# A helical minibinder against a TonB-dependent receptor

A leucine on one of the target's loops sits in the middle of this site, ringed by side chains from the binder's first and fourth helices. The target is a TonB-dependent receptor from a Flavobacteriaceae bacterium, and the sequence used here may be a single domain of it. The binder is a 94-residue minibinder. The structures and binding effects described here, however plausible, are computed predictions and not measurements.

Target sequence: MKISTKTRMIIATCLILTASISYSQQLITGNILDDSGKQIAFASVIEPETSFGTTTNKKGEFTLNIKKLPTKVTISSLNHIQKTIVVNSTENITVILQNRKKKKSSKE

Starting binder: SEELEQAKEENKVLKEQYKMYTYLLKNSKTAKKKLSKKERKELIKAFKSLYKKAKKALKKGDVDKAFDYIDAFAEISEKPGVFDVLDEAMKEEQ

In silico complex, binder last:
């Protein structure tokens, strides 16, 4: 019934390890827009280092679980130039992708 | 070229969207409720055809054709009835 000194030390060590693990996992959120400010649905948001990722919803919103900061995140979508950014914090981010077609078709 | 590399990157996205949309149209409760079996089969066929055409155009180095097929794929997925169904079906799977 009583907790021994060895058991207290084991419990304390586990608590320290658990806290360390929790601190190393981060949740980032953001919005993806095109260059006219329109939300980009179904864009791919991937952390290249881990190959884990998510997809934006109809409102262009995403949530991505990452293990450590800073990290790189690559955003890709049809009809848009992909972009890789460095994420330094868990603050909500806004990423703007350039439309592919703006490039130039014309004239030159 | 930069255009060829862009088309290759978008084709990777296209492949993943084709797989995801096919799965959702076949299996989701939302898609089965809001779209007929005929409509779901026609959408799956259209997405598959456009993906395969874009891939084939890339193999030939025909970047402009590849973009045309990629744009057509996106246009179908963005139709109001289709877009809402796919968005809701993705939420259902999460």
């Amino acid at each position: 019934m009583k907790i021994s000194t060895k058991t207290r030390m084991i419990i304390a060590t586990c608590l320290i390890l658990t806290a360390s693990i929790s601190y190393s996992q981060q949740l980032i959120t953001g919005n993806i827009l095109d260059d006219s400010g329109k939300q980009i649905a179904f864009a791919s948001v991937i952390e290249p280092e881990t190959s884990f990722g998510t997809t934006t919803n109809k409102k262009g919103e995403f949530t991505l679980n990452i293990k450590k900061l800073p990290t790189k995140v690559t955003i890709s979508s049809l009809n848009h130039i992909q972009k890789t950014i460095v994420v330094n914090s868990t603050e909500n981010i806004t990423v703007i992708l350039q439309n592919r077609k703006k490039k130039k078709s014309s004239k030159e | 070229s930069e255009e060829l590399e862009q088309a290759k990157e978008e084709n990777k996205v296209l492949k993943e969207q084709y797989k995801m949309y096919t799965y959702l149209l076949k299996n989701s409760k939302t898609a089965k409720k809001k779209l007929s079996k005929k409509e779901r089969k026609e959408l799956i066929k259209a997405f598959k055809s456009l993906y395969k055409k874009a891939k084939k155009a890339l193999k030939k180095g025909d970047v402009d054709k590849a973009f045309d097929y990629i744009d057509a794929f996106a246009e179908i997925s963005e139709k109001p009835g289709v877009f809402d169904v796919l968005d809701e079906a993705m939420k259902e799977e999460q």

That leucine is target L78. In the starting model, binder helix 1 runs past it along target residues S76 to Q82, and helices 1 and 4 both reach target R100. Binder helix 5 covers a neighboring patch formed by target A41, F42 and K58. Each design makes one edit to the running best, which at first is the starting binder.

## The hydrophobic contacts at target L78 and F42

Design 1 makes the edit V13→L in binder helix 1, and the prediction is a better binder. The valine rests against target S76 and L78. Leucine keeps both contacts and adds target S77, so its extra carbon probably lets it cover this stretch more fully. Leucine also suits a helix better than the β-branched valine does, which may contribute. The edit is carried forward.

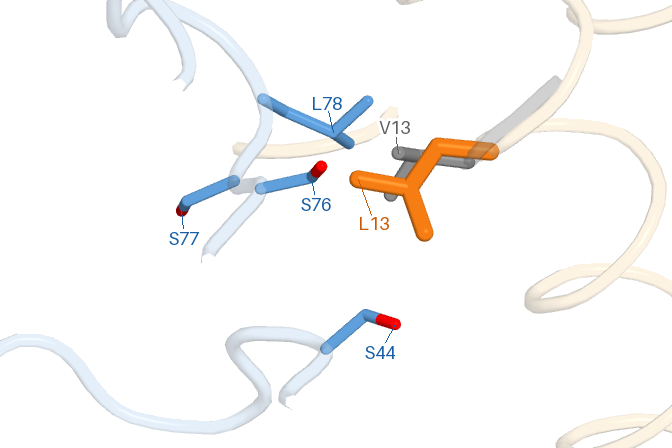
Binder V13→L, with the old side chain in gray, the new one in orange, and target S44, S76, S77 and L78 in blue. Each close-up shows one of several predicted models, with close polar atoms joined by dashes; the description keeps to bonds found in a majority of the models.

Design 2 tests L86→A in binder helix 5 for its effect on binding, and the computed call is strongly unfavorable. Alanine still touches target F42, as leucine does, but contacts disappear elsewhere. Binder Q17 loses its hydrogen bond to the F42 backbone and its contact with target L78, and binder D87 no longer lies against F42. The bulk of leucine seems to help seat the surrounding residues on the target.

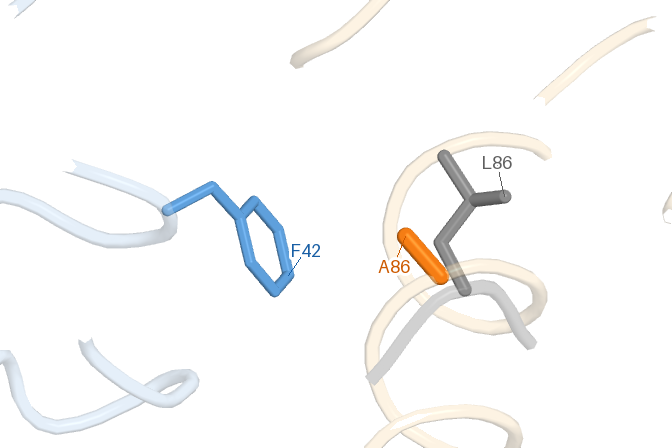
Binder L86→A beside target F42.

Against the running best, design 3, with F73→L in binder helix 4, likely loses on predicted binding by a wide margin. The phenylalanine is part of the hydrophobic wall around target L78. With leucine there, the binder cannot be placed reliably on the target, so there are no new contacts to read. Leucine is also nonpolar, which suggests that the size or flat shape of the ring matters here.

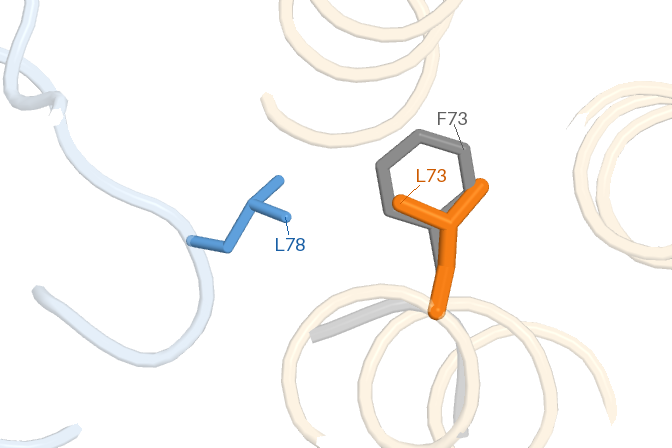
Binder F73→L, overlaid on the earlier design's pose, with target L78.

## Helices 1 and 4 around target L78 and R100

In design 4, E10→A in binder helix 1 is predicted to leave a much poorer binder than the running best. The glutamate lies against target L78, hydrogen-bonds to the backbone of target N79 and forms a salt bridge with target R100. The alanine variant yields no dependable model of the complex. A methyl group can make neither polar interaction, and that is a likely reason for the drop.

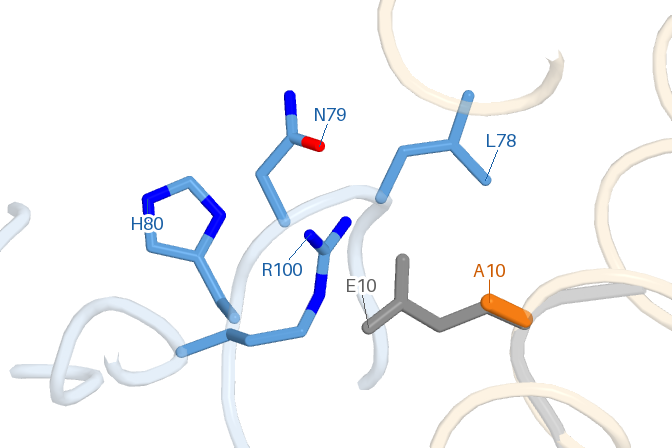
Binder E10→A, overlaid on the earlier design's pose, with target L78, N79, H80 and R100.

Design 5 carries F67→R in binder helix 4: by prediction, a far worse binder. The phenylalanine leans on target R100, whose flat guanidinium group and aliphatic stem both make good partners for a ring. Where the arginine variant sits is uncertain. It plausibly suffers from putting a positive charge next to R100, in a stretch of the target already rich in lysines.

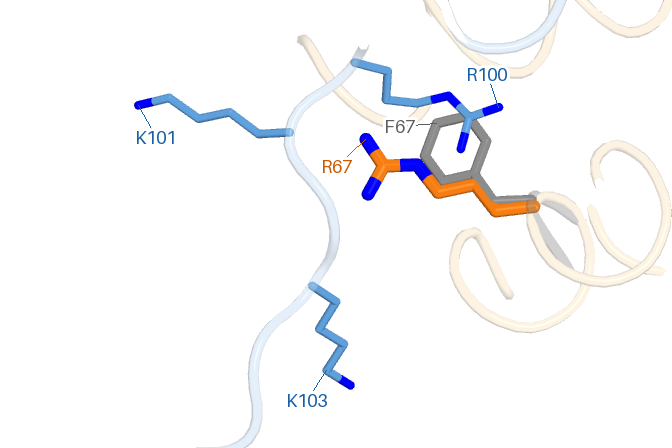
Binder F67→R, overlaid on the earlier design's pose, with target R100, K101 and K103.

Design 6 evaluates L13→R in binder helix 1, and the predicted effect on binding is very unfavorable. Leucine covers target S76, S77 and L78, while the arginine variant has no trustworthy bound arrangement. Valine and leucine both fit at this position, so the likely difficulty is accommodating a long, charged side chain where a compact nonpolar one lies close to the target.

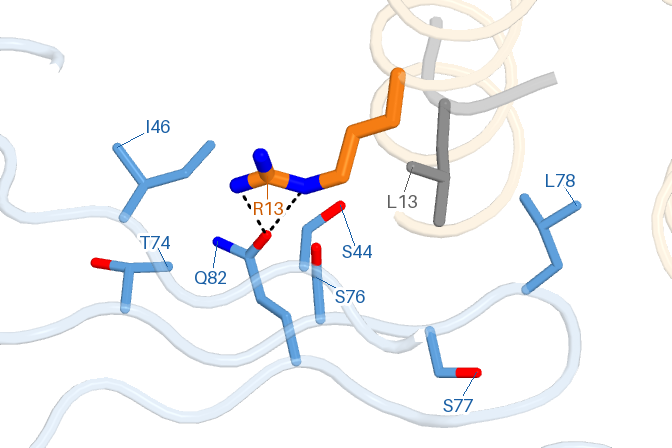
Binder L13→R among target S44, I46, T74, S76, S77, L78 and Q82.

Design 7, with L14→P in binder helix 1, is expected to lose heavily to the running best on binding. This leucine is another of the side chains surrounding target L78, and the modelling does not settle on a placement for the proline variant. Proline lacks the backbone NH needed for helical hydrogen bonding. It may therefore distort the helix that also carries binder E10, L13 and Q17, besides removing the leucine side chain.

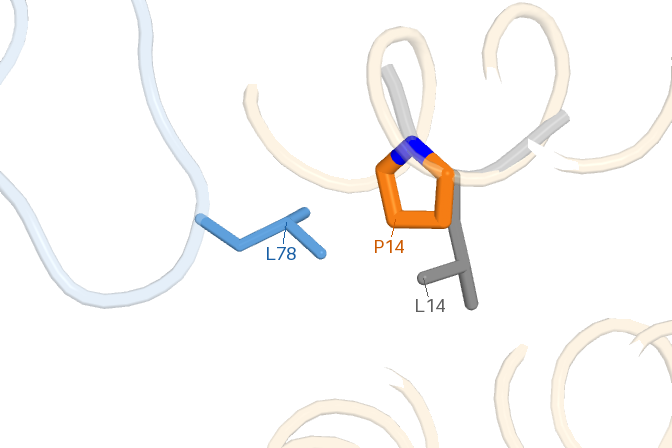
Binder L14→P, overlaid on the earlier design's pose, with target L78.

In design 8, E10→S in helix 1 is predicted to make the binder much weaker than the running best. Serine hydrogen-bonds to the backbone of target L78, but the glutamate's packing against L78, its bond to the target N79 backbone and its salt bridge with target R100 are gone. A turn away, binder Q6 also loses its hydrogen bond to the target H80 backbone and its contact with target I81. A short hydroxyl apparently cannot replace the reach and charge of glutamate.

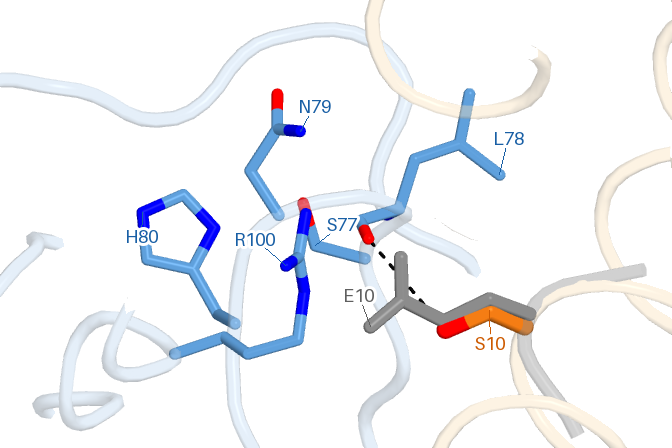
Binder E10→S with target S77, L78, N79, H80 and R100.

Design 9 makes the edit E10→D at the same binder position, and it computes as a far worse binder. Aspartate keeps the negative charge, the contact with target L78 and the hydrogen bond to the target N79 backbone. Binder D71 even gains a hydrogen bond to N79. What goes missing is the salt bridge from position 10 to target R100, presumably because aspartate is one methylene shorter. Taken with alanine and serine, this suggests that the position needs both charge and length.

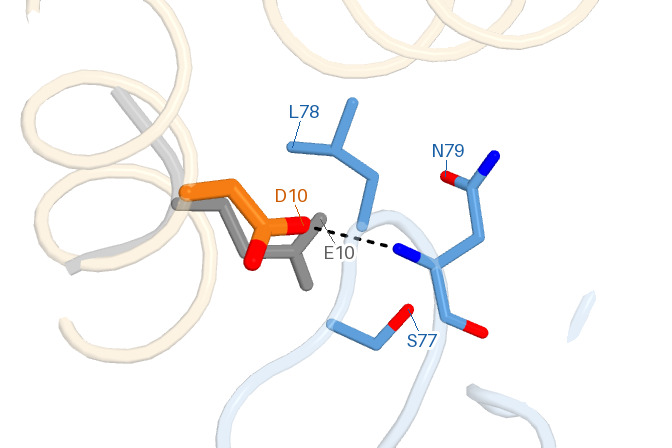
Binder E10→D, with the old binder overlaid on the new pose, beside target S77, L78 and N79.

Design 10 assesses F67→N in binder helix 4, and the call on predicted binding is strongly unfavorable. Asparagine touches target R100 just as phenylalanine does, so the contacts do not explain the result. One possibility is that a small polar amide offers too little nonpolar surface, either to R100 or to the binder's own neighboring residues.

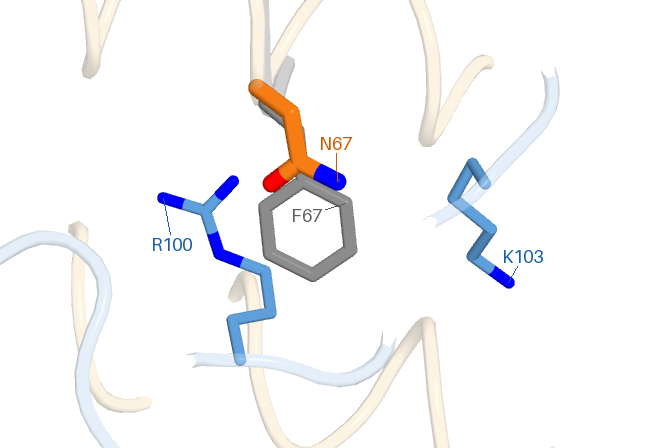
Binder F67→N with target R100 and K103.

## From the target F42 patch to the rim at K103

Against the running best, design 11, with F83→M in binder helix 5, likely wins on predicted binding. Both side chains sit against target A41, F42 and K58, so no new partner accounts for the gain. Methionine is still hydrophobic but more flexible than a phenyl ring, and it may follow the shape of this patch more closely. The edit is carried forward alongside V13→L.

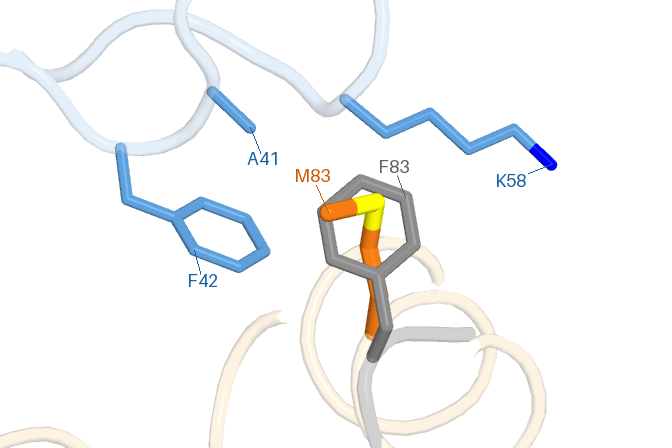
Binder F83→M with target A41, F42 and K58.

In design 12, D64→E in binder helix 4 is predicted to leave binding about where the running best has it. Either acid only grazes target K103. The longer side chain keeps the same charge and picks up no firmer contact, as might be expected at the edge of an interface. The running best keeps D64.

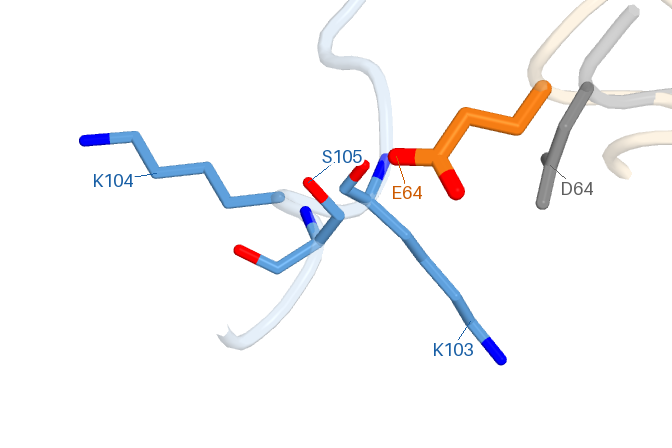
Binder D64→E near target K103, K104 and S105.

## The binder side chains facing target L78, R100 and K58

Design 13 places L14→P in helix 1 of the binder that now carries M83, and the prediction is a far worse binder. Leucine contacts target L78 as before, and the proline variant again cannot be positioned with any certainty. The edit in helix 5 evidently does not compensate, which fits the idea that proline disrupts helix 1 itself.

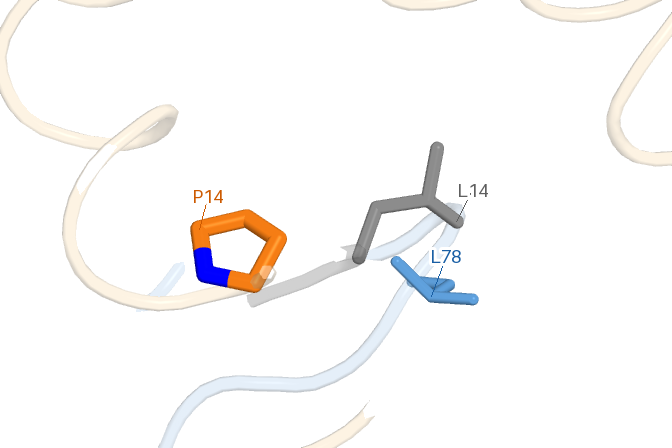
Binder L14→P, superimposed on the earlier design's pose, next to target L78.

Design 14 tests D71→Y in binder helix 4, and the computed effect on binding is roughly neutral. Aspartate forms a salt bridge with target R100, whereas tyrosine lies against target N79 and R100. The added packing may offset the lost charge pair. This salt bridge thus appears replaceable, at least by an aromatic side chain, but with no clear gain the running best keeps D71.

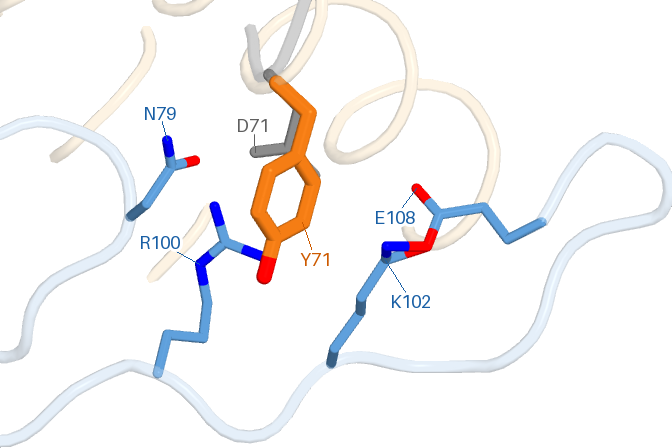
Binder D71→Y with target N79, R100, K102 and E108.

Design 15, with D87→M in binder helix 5, likely loses to the running best on modelled binding. Aspartate contacts target F42 and K58 and hydrogen-bonds to the K58 backbone. Methionine keeps F42 but trades K58 for target N57, and binder Y21 comes into contact with F42. The new packing seems not to repay the lost hydrogen bond, and removing a negative charge near the lysine may add to the cost. D87 stays.

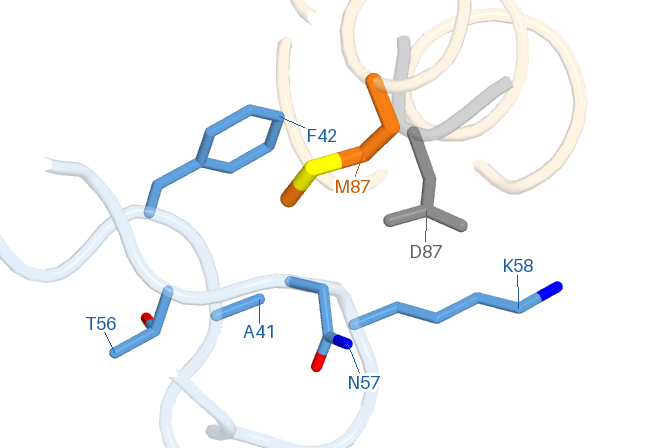
Binder D87→M with target A41, F42, T56, N57 and K58.

In design 16, F67→L in binder helix 4 is predicted to leave binding essentially unchanged from the running best. Leucine rests on target R100 as phenylalanine does. Since arginine and asparagine both fare much worse, the position appears to need hydrophobic bulk, with or without a ring. This differs from binder position 73, where the same substitution carries a large predicted cost. The edit is not carried forward.

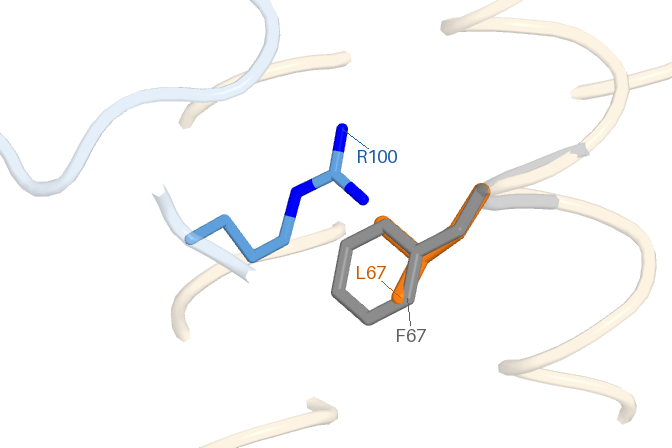
Binder F67→L beside target R100.

## The whole interface

The overall best is design 11, which differs from the start by V13→L and F83→M. It is predicted to bind far better than the starting binder, and its interface is modelled with confidence.

Final binder: SEELEQAKEENKLLKEQYKMYTYLLKNSKTAKKKLSKKERKELIKAFKSLYKKAKKALKKGDVDKAFDYIDAFAEISEKPGVMDVLDEAMKEEQ

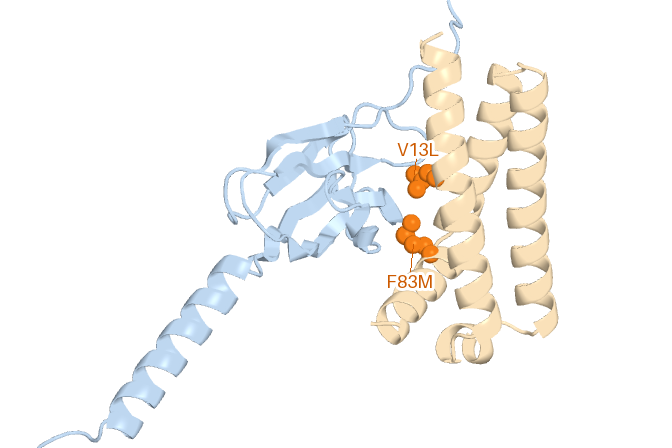
The whole final complex, with the target in pale blue, the binder in pale orange, and the edited binder side chains L13 and M83 as orange spheres.

The predictions favor a binder that encloses target L78 in nonpolar side chains, here L13, L14, I70, F73 and A74. Leucine is preferred over valine at position 13, and phenylalanine over leucine at 73, while positions 70 and 74 are untested. Beside this cluster, they favor glutamate at binder position 10, which reaches both the target N79 backbone and target R100, and a hydrophobic residue such as phenylalanine or leucine at 67.

On the patch around target F42 and K58, the predictions favor a flexible methionine at binder position 83, the bulk of leucine at 86, and an aspartate at 87 that can hydrogen-bond to the target backbone. There is more freedom at binder position 64, which accepts either acid, and at 71, which accepts aspartate or tyrosine.

They argue against shortening binder E10, shrinking F73 or L86, and replacing D87 with methionine. They also disfavor arginine at position 13, arginine or asparagine at 67, and proline at 14, within the helix that runs past target L78.